Nanobody mutations against an NTF2 domain-containing protein

A tryptophan on one strand is the landmark of this site on the target, a bacterial NTF2 domain-containing protein. The helices and loops around it offer both nonpolar and charged side chains.

Target sequence: MIDFDSAKAACEAYVRCLTESDLEALLDLFADDAAIEDPVGTDWREGKEVLRAFYAEACQGVAKAELTGNPRVAGNEVAFPFNVTAGAPGQQVVINIIDIFKFNEDGKIATMRAFWGPNNMAS

Starting nanobody sequence: EVQLVESGGGLVQPGGSLRLSCAASGFTFSKYVMSWVRQAPGKGLEWIGTIIESDFPYYNPSLKSLVTISRDNSKNTLYLQMNSLRAEDTATYYCAARKRYGLAFFTGNYDYWGQGTTVTVSS

Predicted starting complex, target first:
């Protein structure tokens, strides 16, 4: 079971690192063998090097990421709503996302699932 | 050698419809995320939409009501249906491909690009 303050801190760090393009701090949130499904319904990405490539591109495309509500913690998982503003100036879109982090015993993210689809995009 | 070849462009009157095709070769089409991007004269690139490996389409919210993207993996072909065309839809329309889904498709970061096909909407 993860402590609420620790889970909330991870959510805050995630969106801050995306906004600031702090790739190394972002990757430090994850376990070495972590996997992500982003968005849900696409192939899982597994391992730190694959995540590095994914998040390096994400940081280039994201103008801002910010929490839009309080995280919800249960067991060793947290679900949290946030928005991503992505794209070039004048053509940006806002994506409404819910992520679920599942933490390992070391408090690192073991899996992440990102819930968003075509109906969660606005300009 | 990878090739993406767009076709179906031309002159169309305002209010008209047009279907563009993109014939792909030299890569495993079914494993790639496919996008349409356009560039109006004197303007930057504008993302129209993306269709992922599982045939699920994502659209630029400002264009969603006017366009439909589809793919036929048996023919290695990507399609763009455009309806209710306006003078502001005059542009060169590009087919683009990337191997991995991600936010980079908003910023024009694709592995492969077609030559483009020109659509002119004019009375």
């Amino acid at each position: 079971m993860i402590d609420f303050d620790s889970a909330k801190a991870a959510c805050e760090a995630y969106v801050r690192c995306l906004t600031e393009s702090d790739l190394e701090a972002l990757l430090d949130l994850f376990a070495d063998d972590a996997a992500i499904e982003d968005p849900v319904g696409t192939d899982w990405r597994e391992g730190k090097e694959v995540l590095r490539a994914f998040y390096a591109e994400a940081c280039q495309g994201v103008a801002k990421a910010e929490l839009t509500g309080n995280p919800r913690v249960a067991g060793n998982e947290v679900a949290f709503p946030f928005n991503v503003t992505a794209g070039a100036p004048g053509q940006q879109v806002v994506i409404n996302i819910i992520d679920i982090f599942k933490f390992n015993e070391d408090g690192k993210i073991a899996t992440m699932r990102a819930f968003w689809g075509p109906n969660n995009m606005a300009s | 050698e990878v090739q993406l070849v767009e076709s179906g462009g031309g002159l169309v009157q305002p209010g008209g419809s047009l279907r563009l095709s993109c014939a792909a070769s030299g890569f495993t089409f079914s494993k790639y995320v496919m996008s349409w991007v356009r560039q109006a004269p004197g303007k930057g690139l504008e993302w129209i939409g993306t269709i992922i490996e599982s045939d699920f389409p994502y659209y630029n919210p400002s264009l969603k009501s006017l366009v439909t993207i589809s793919r036929d993996n048996s023919k290695n072909t990507l399609y763009l249906q455009m309806n209710s065309l306006r003078a502001e839809d005059t542009a060169t329309y590009y087919c683009a491909a990337r191997k991995r889904y991600g936010l980079a498709f908003f910023t024009g970061n694709y592995d492969y690009w077609g030559q483009g096909t020109t659509v002119t909407v004019s009375s």

All structures and effects on binding here are computed from a model's assessment of the interface, not measured. Residues are numbered sequentially along each chain, without an antibody numbering scheme. Every mutation is made in the template, meaning the best binder so far.

Do leucine 103 to isoleucine and threonine 107 to serine, both in CDR3, impair binding? No, predicted binding improves greatly. Leu103 only grazes the target, whereas Ile103 rests against its Asp38, Phe54, Ala58 and Trp116. Thr107 also makes little contact, while Ser107 hydrogen-bonds to target Glu57. Better nonpolar packing and the new bond may both contribute. This design becomes the template.

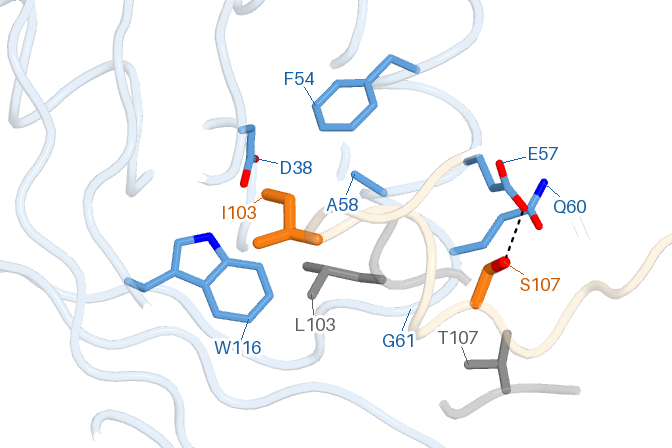
Leucine 103 to isoleucine and threonine 107 to serine, old side chains gray and new orange, with target residues including Phe54, Glu57 and Trp116 in blue. Each close-up shows one of several predicted models, with close polar atoms joined by dashes; a bond that most other predictions lack is treated as absent in the text.

Is arginine 100 to glutamate, in CDR3, likely to make the binder stickier? Yes, it is predicted to be stickier. Arg100 hydrogen-bonds to the backbone of target Asp43 but puts a positive charge against target Arg45. Glu100 only brushes Arg45 in this model, so relief of repulsion probably outweighs the lost bond. The template takes up Glu100.

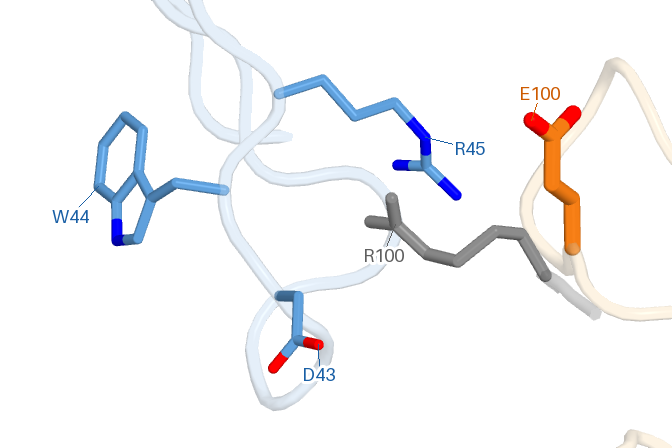
Arginine 100 to glutamate, with target Asp43, Trp44 and Arg45.

Are lysine 31 to serine in CDR1 and tyrosine 58 to leucine in CDR2 together beneficial, detrimental or neutral? Strongly detrimental, by prediction. Neither residue at 31 has a steady target contact. Tyr58 lies across target Trp116, Gly117, Pro118 and Met121, and Leu58 loses Gly117. That casts suspicion on the missing ring, though this pair cannot prove it. Neither mutation is kept.

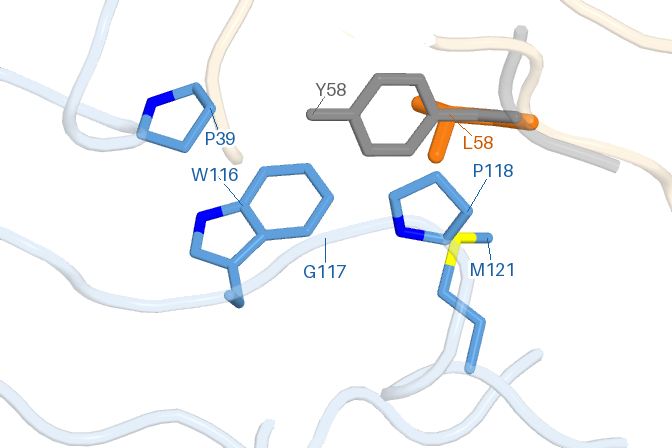
Tyrosine 58 to leucine, with target Trp116, Gly117, Pro118 and Met121.

With phenylalanine 56 to tryptophan, in CDR2, is binding stronger or weaker? It is predicted to be weaker. Both rings lean on target Pro118, so the contacts do not explain the drop. Phe56 stays.

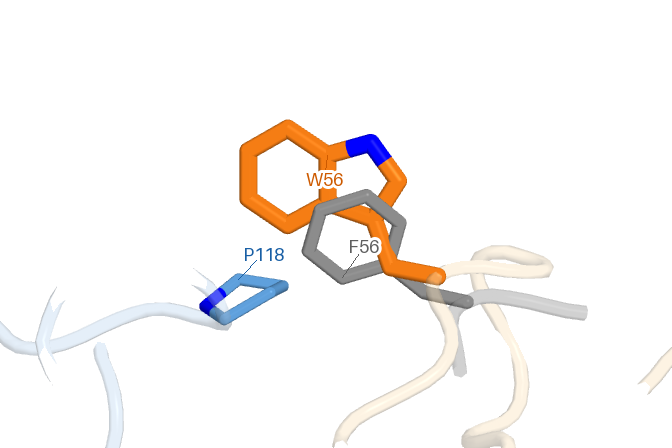
Phenylalanine 56 to tryptophan, with target Pro118.

Say we mutate alanine 104 to proline, in CDR3: gain, loss or no real change? A large predicted loss. Ala104 fits against the target's helical Phe54, Glu57 and Ala58, a surface that Pro104 hardly reaches. The binder's neighboring Ile103 also loses two holds it has in the template, contact with target Leu18 and a backbone hydrogen bond to Asp38. Proline's rigid backbone probably distorts the loop. Ala104 stays.

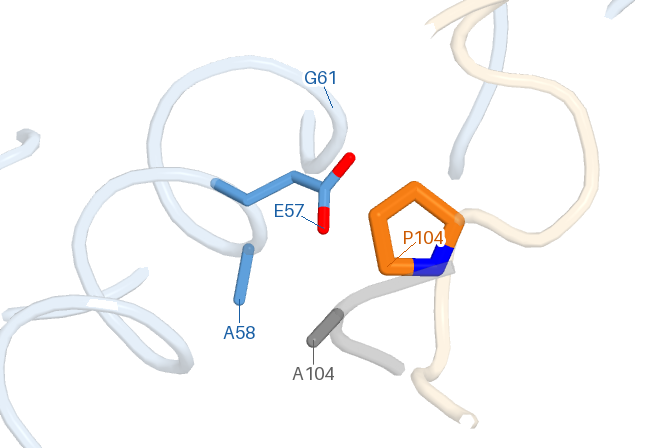
Alanine 104 to proline, with target Glu57, Ala58 and Gly61 and the old binder overlaid on the new pose.

Does glycine 102 to methionine, in CDR3, impair binding? Yes, predicted binding is badly impaired. Gly102 skims target Asp38, Pro39, Arg45 and Trp116. Met102 presses on Pro39, but binder Tyr101 leaves target Trp116 and Ile103 leaves target Leu18. Making room for a side chain seems to displace its neighbors. The template is unchanged.

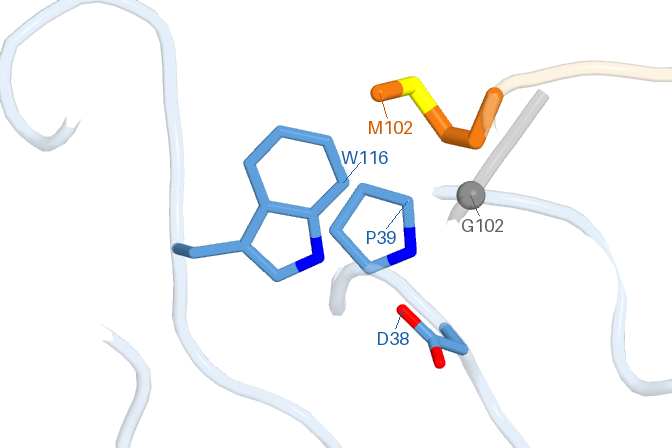
Glycine 102 to methionine, with target Asp38, Pro39 and Trp116.

Are tyrosine 58 to asparagine and serine 107 to lysine likely to make the binder stickier? No, it is predicted to be far less sticky. The pair removes the ring lying on target Trp116 and Pro118 and the hydroxyl bonded to target Glu57. The variant cannot be placed reliably on the target, so its contacts are unknown and neither mutation can be singled out. Both are dropped.

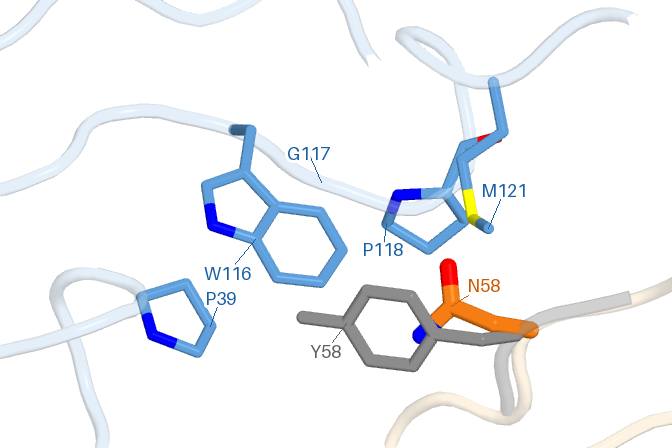
Tyrosine 58 to asparagine, overlaid on the template's pose, with target Trp116, Pro118 and Met121.

Which label fits glycine 102 to glutamate: beneficial, detrimental or neutral? Highly detrimental, as modelled. Where glycine touches lightly, Glu102 meets target Phe54 and brings its negative charge near target Glu57. Binder Ile103 loses its Leu18 contact and its backbone bond to Asp38. Repulsion may add to crowding here. Gly102 stays.

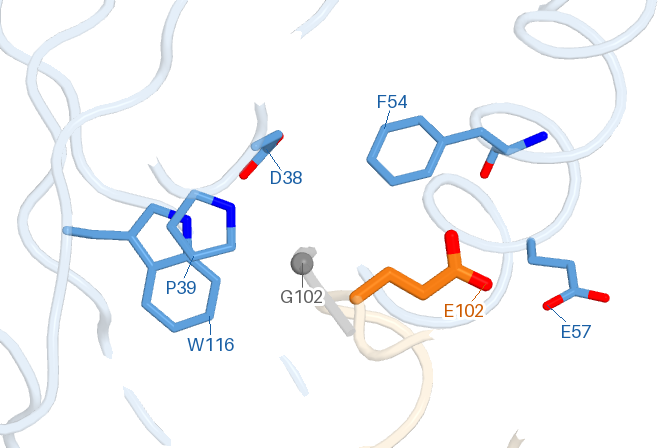
Glycine 102 to glutamate, with target Asp38, Phe54 and Glu57.

Is binding stronger or weaker with tyrosine 58 to isoleucine plus, in CDR3, tyrosine 101 to phenylalanine? Weaker, by prediction. Of Tyr58's four target partners, Ile58 keeps only Met121. Tyr101 contacts target Pro39 and Trp116 and has a backbone hydrogen bond to Arg45, while Phe101 here sits against Trp116 and Met121. Either shift could be responsible, and the pair is set aside.

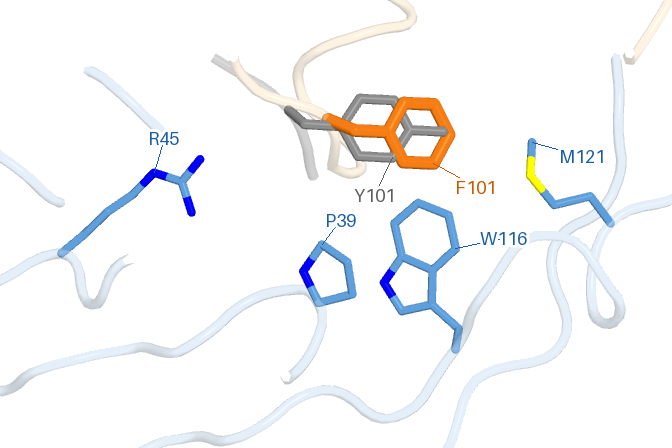
Tyrosine 101 to phenylalanine, with target Pro39, Arg45, Trp116 and Met121.

Say we make tyrosine 101 to phenylalanine alone: gain, loss or no real change? A predicted gain. Phe101 keeps the contacts with target Pro39 and Trp116 and the backbone bond to Arg45. Unchanged contacts offer no explanation, though this nonpolar spot may prefer a ring without a hydroxyl. The result points to Ile58 as the previous design's likely liability. Phe101 joins the template.

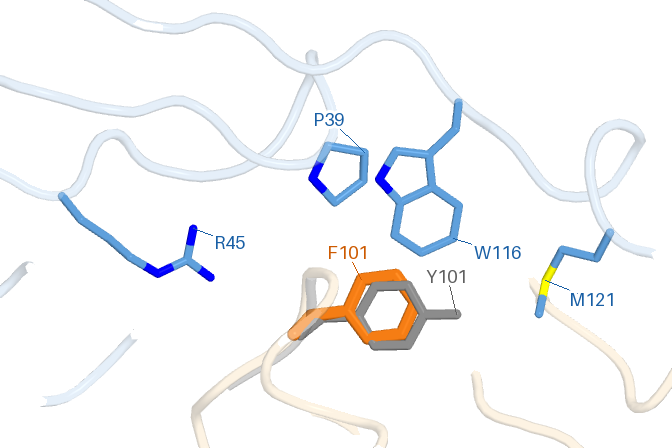
Tyrosine 101 to phenylalanine, with target Pro39, Arg45 and Trp116.

Do proline 57 to glutamate and tyrosine 58 to phenylalanine, both in CDR2, impair binding? No, predicted binding is left about intact. Either residue at 57 merely grazes target Pro118, and Phe58 covers the same four target residues as tyrosine. With no clear gain, the template stands.

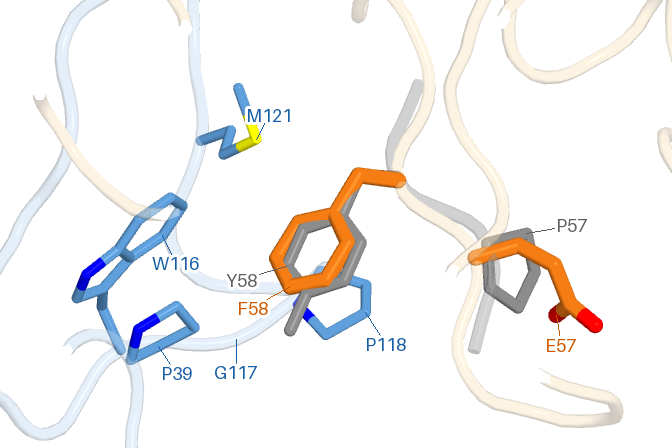
Proline 57 to glutamate and tyrosine 58 to phenylalanine, with target Trp116, Pro118 and Met121.

Is tyrosine 58 to leucine, by itself, likely to make the binder stickier? No, it is expected to be much less sticky. Leu58 again misses target Gly117, and binder Lys64 loses its hydrogen bond to target Asn119. Being nonpolar is apparently not enough, perhaps because a flat ring covers this stretch better than a branched chain. Tyr58 stays.

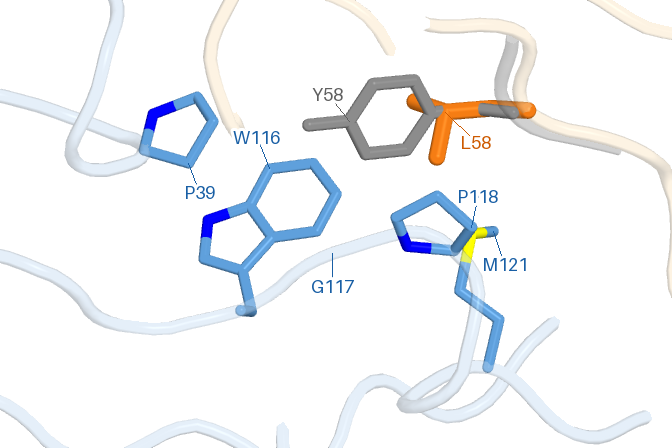
Tyrosine 58 to leucine, with target Trp116, Gly117, Pro118 and Met121.

With Phe101 now in the template, is alanine 104 to proline beneficial, detrimental or neutral? Detrimental, as computed. Pro104 gives up alanine's fit against the target helix and finds no steady partner. Binder Ile103 loses target Leu18, Phe54 and its backbone bond to Asp38, again suggesting a distorted loop. The mutation is dropped.

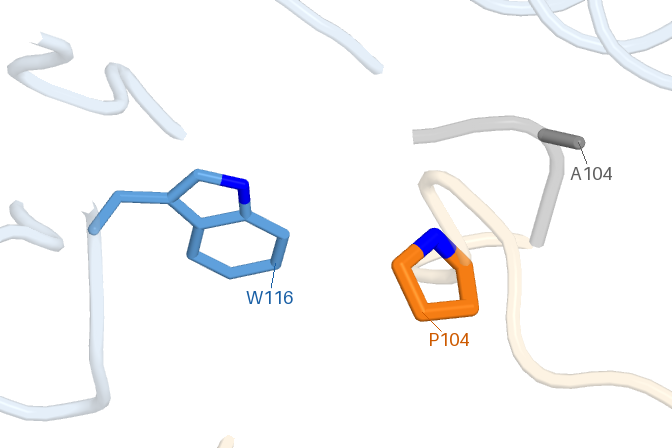
Alanine 104 to proline, with target Trp116 and the old binder overlaid on the new pose.

Does glycine 102 to phenylalanine make binding stronger or weaker? Far weaker, by prediction. Unlike glycine, the ring packs against target Phe54, Glu57 and Ala58, but binder Ala104 already uses that surface in the template. Framework hydrogen bonds from Leu45 to target Gln91 and from Lys64 to target Asn119 disappear, suggesting that the bulk shifts the whole binder. Gly102 stays.

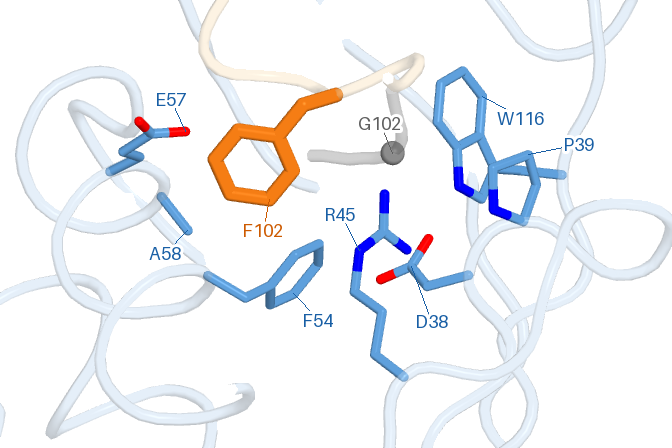
Glycine 102 to phenylalanine, with target Phe54, Glu57, Ala58 and Trp116.

Say we combine isoleucine 103 to methionine with alanine 104 to tryptophan: gain, loss or no real change? A large computed loss. Met103 trades target Leu18, Asp38, Phe54 and Ala58 for Val84 and Ile95, and Trp104 keeps only Glu57 of alanine's partners. Binder Glu100 loses the salt bridge it makes to target Arg45 in the template, and Ser107 parts from target Glu57. One or both replacements probably fit poorly, and neither is kept.

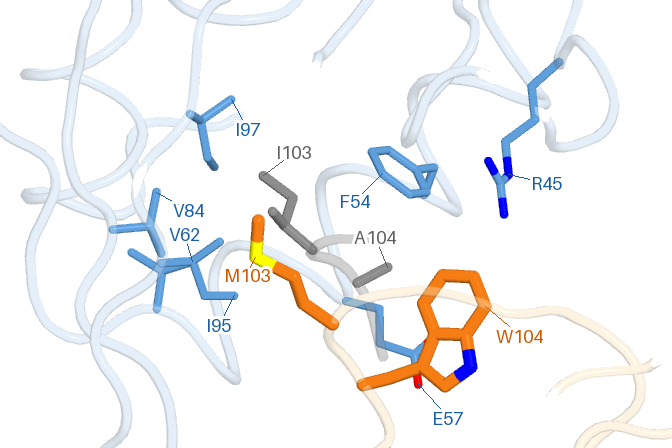
Isoleucine 103 to methionine and alanine 104 to tryptophan, with target Phe54, Glu57, Val84 and Ile95.

Does tyrosine 58 to phenylalanine alone impair binding? No, predicted binding is about the same. The ring still spans target Trp116, Gly117, Pro118 and Met121, so the hydroxyl seems dispensable. The template keeps Tyr58.

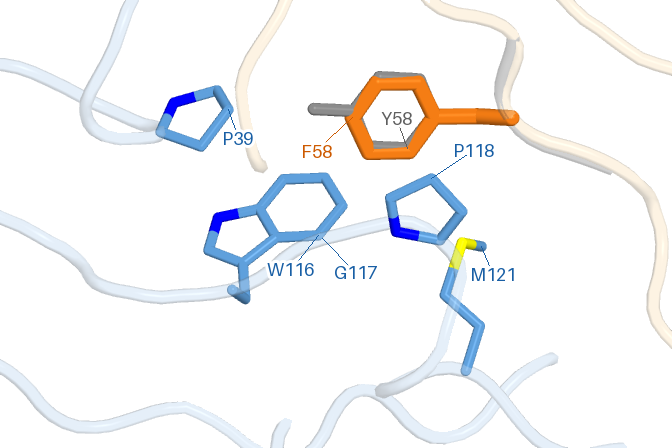
Tyrosine 58 to phenylalanine, with target Trp116, Gly117, Pro118 and Met121.

Are tyrosine 58 to asparagine and, in CDR3, asparagine 109 to leucine likely to make the binder stickier? No, it is modelled as far less sticky. Asn58 retains only target Met121. Leu109 touches target Glu57 but cannot replace Asn109's hydrogen bonds to Glu57 and Gln60. Both losses plausibly matter, and the pair is dropped.

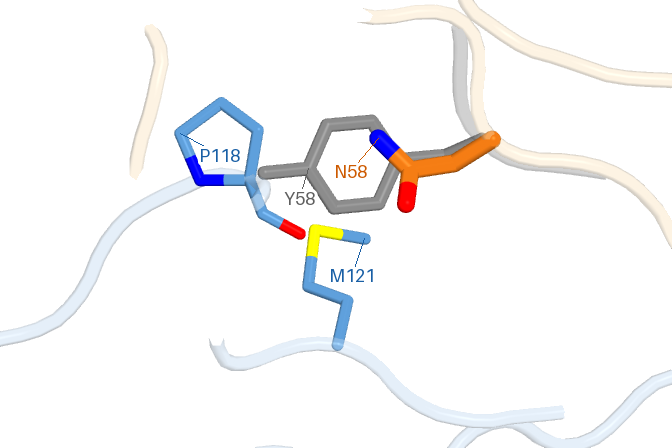
Tyrosine 58 to asparagine, with target Pro118 and Met121 and the old binder overlaid on the new pose.

The best design carries arginine 100 to glutamate, tyrosine 101 to phenylalanine, leucine 103 to isoleucine and threonine 107 to serine. Its interface is confidently modelled, and its predicted binding is far better than the starting design's.

Final sequence: EVQLVESGGGLVQPGGSLRLSCAASGFTFSKYVMSWVRQAPGKGLEWIGTIIESDFPYYNPSLKSLVTISRDNSKNTLYLQMNSLRAEDTATYYCAARKEFGIAFFSGNYDYWGQGTTVTVSS

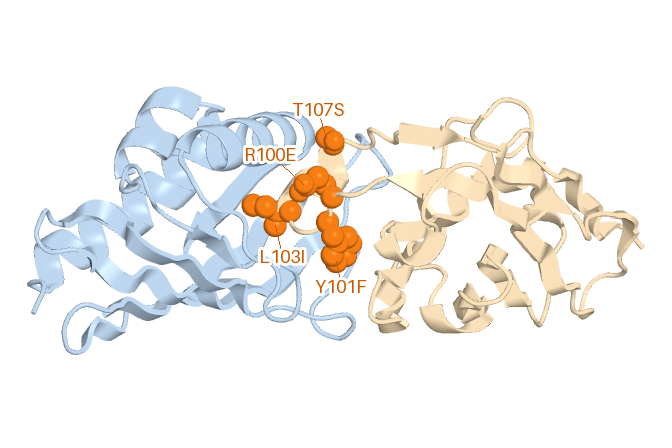
The whole final complex, target pale blue and binder pale orange, with side chains that differ from the start as orange spheres.

The predictions favor a closely fitted CDR3. It has glutamate at 100 facing target Arg45, phenylalanine at 101 on target Pro39 and Trp116, and glycine at 102. Isoleucine at 103 and a small alanine at 104 meet target Phe54 and Ala58, while serine at 107 and asparagine at 109 hydrogen-bond to target Glu57, although 103, 107 and 109 are varied only in paired mutations.

In CDR2, they favor tyrosine or phenylalanine at 58, lying across target Trp116, Gly117, Pro118 and Met121. The binder's Arg98, Phe106 and framework add modelled contacts whose importance is untested. The predictions argue against arginine at 100, long or bulky side chains at 102, proline at 104, tryptophan at 56, methionine at 103 paired with tryptophan at 104, and losing the ring at 58.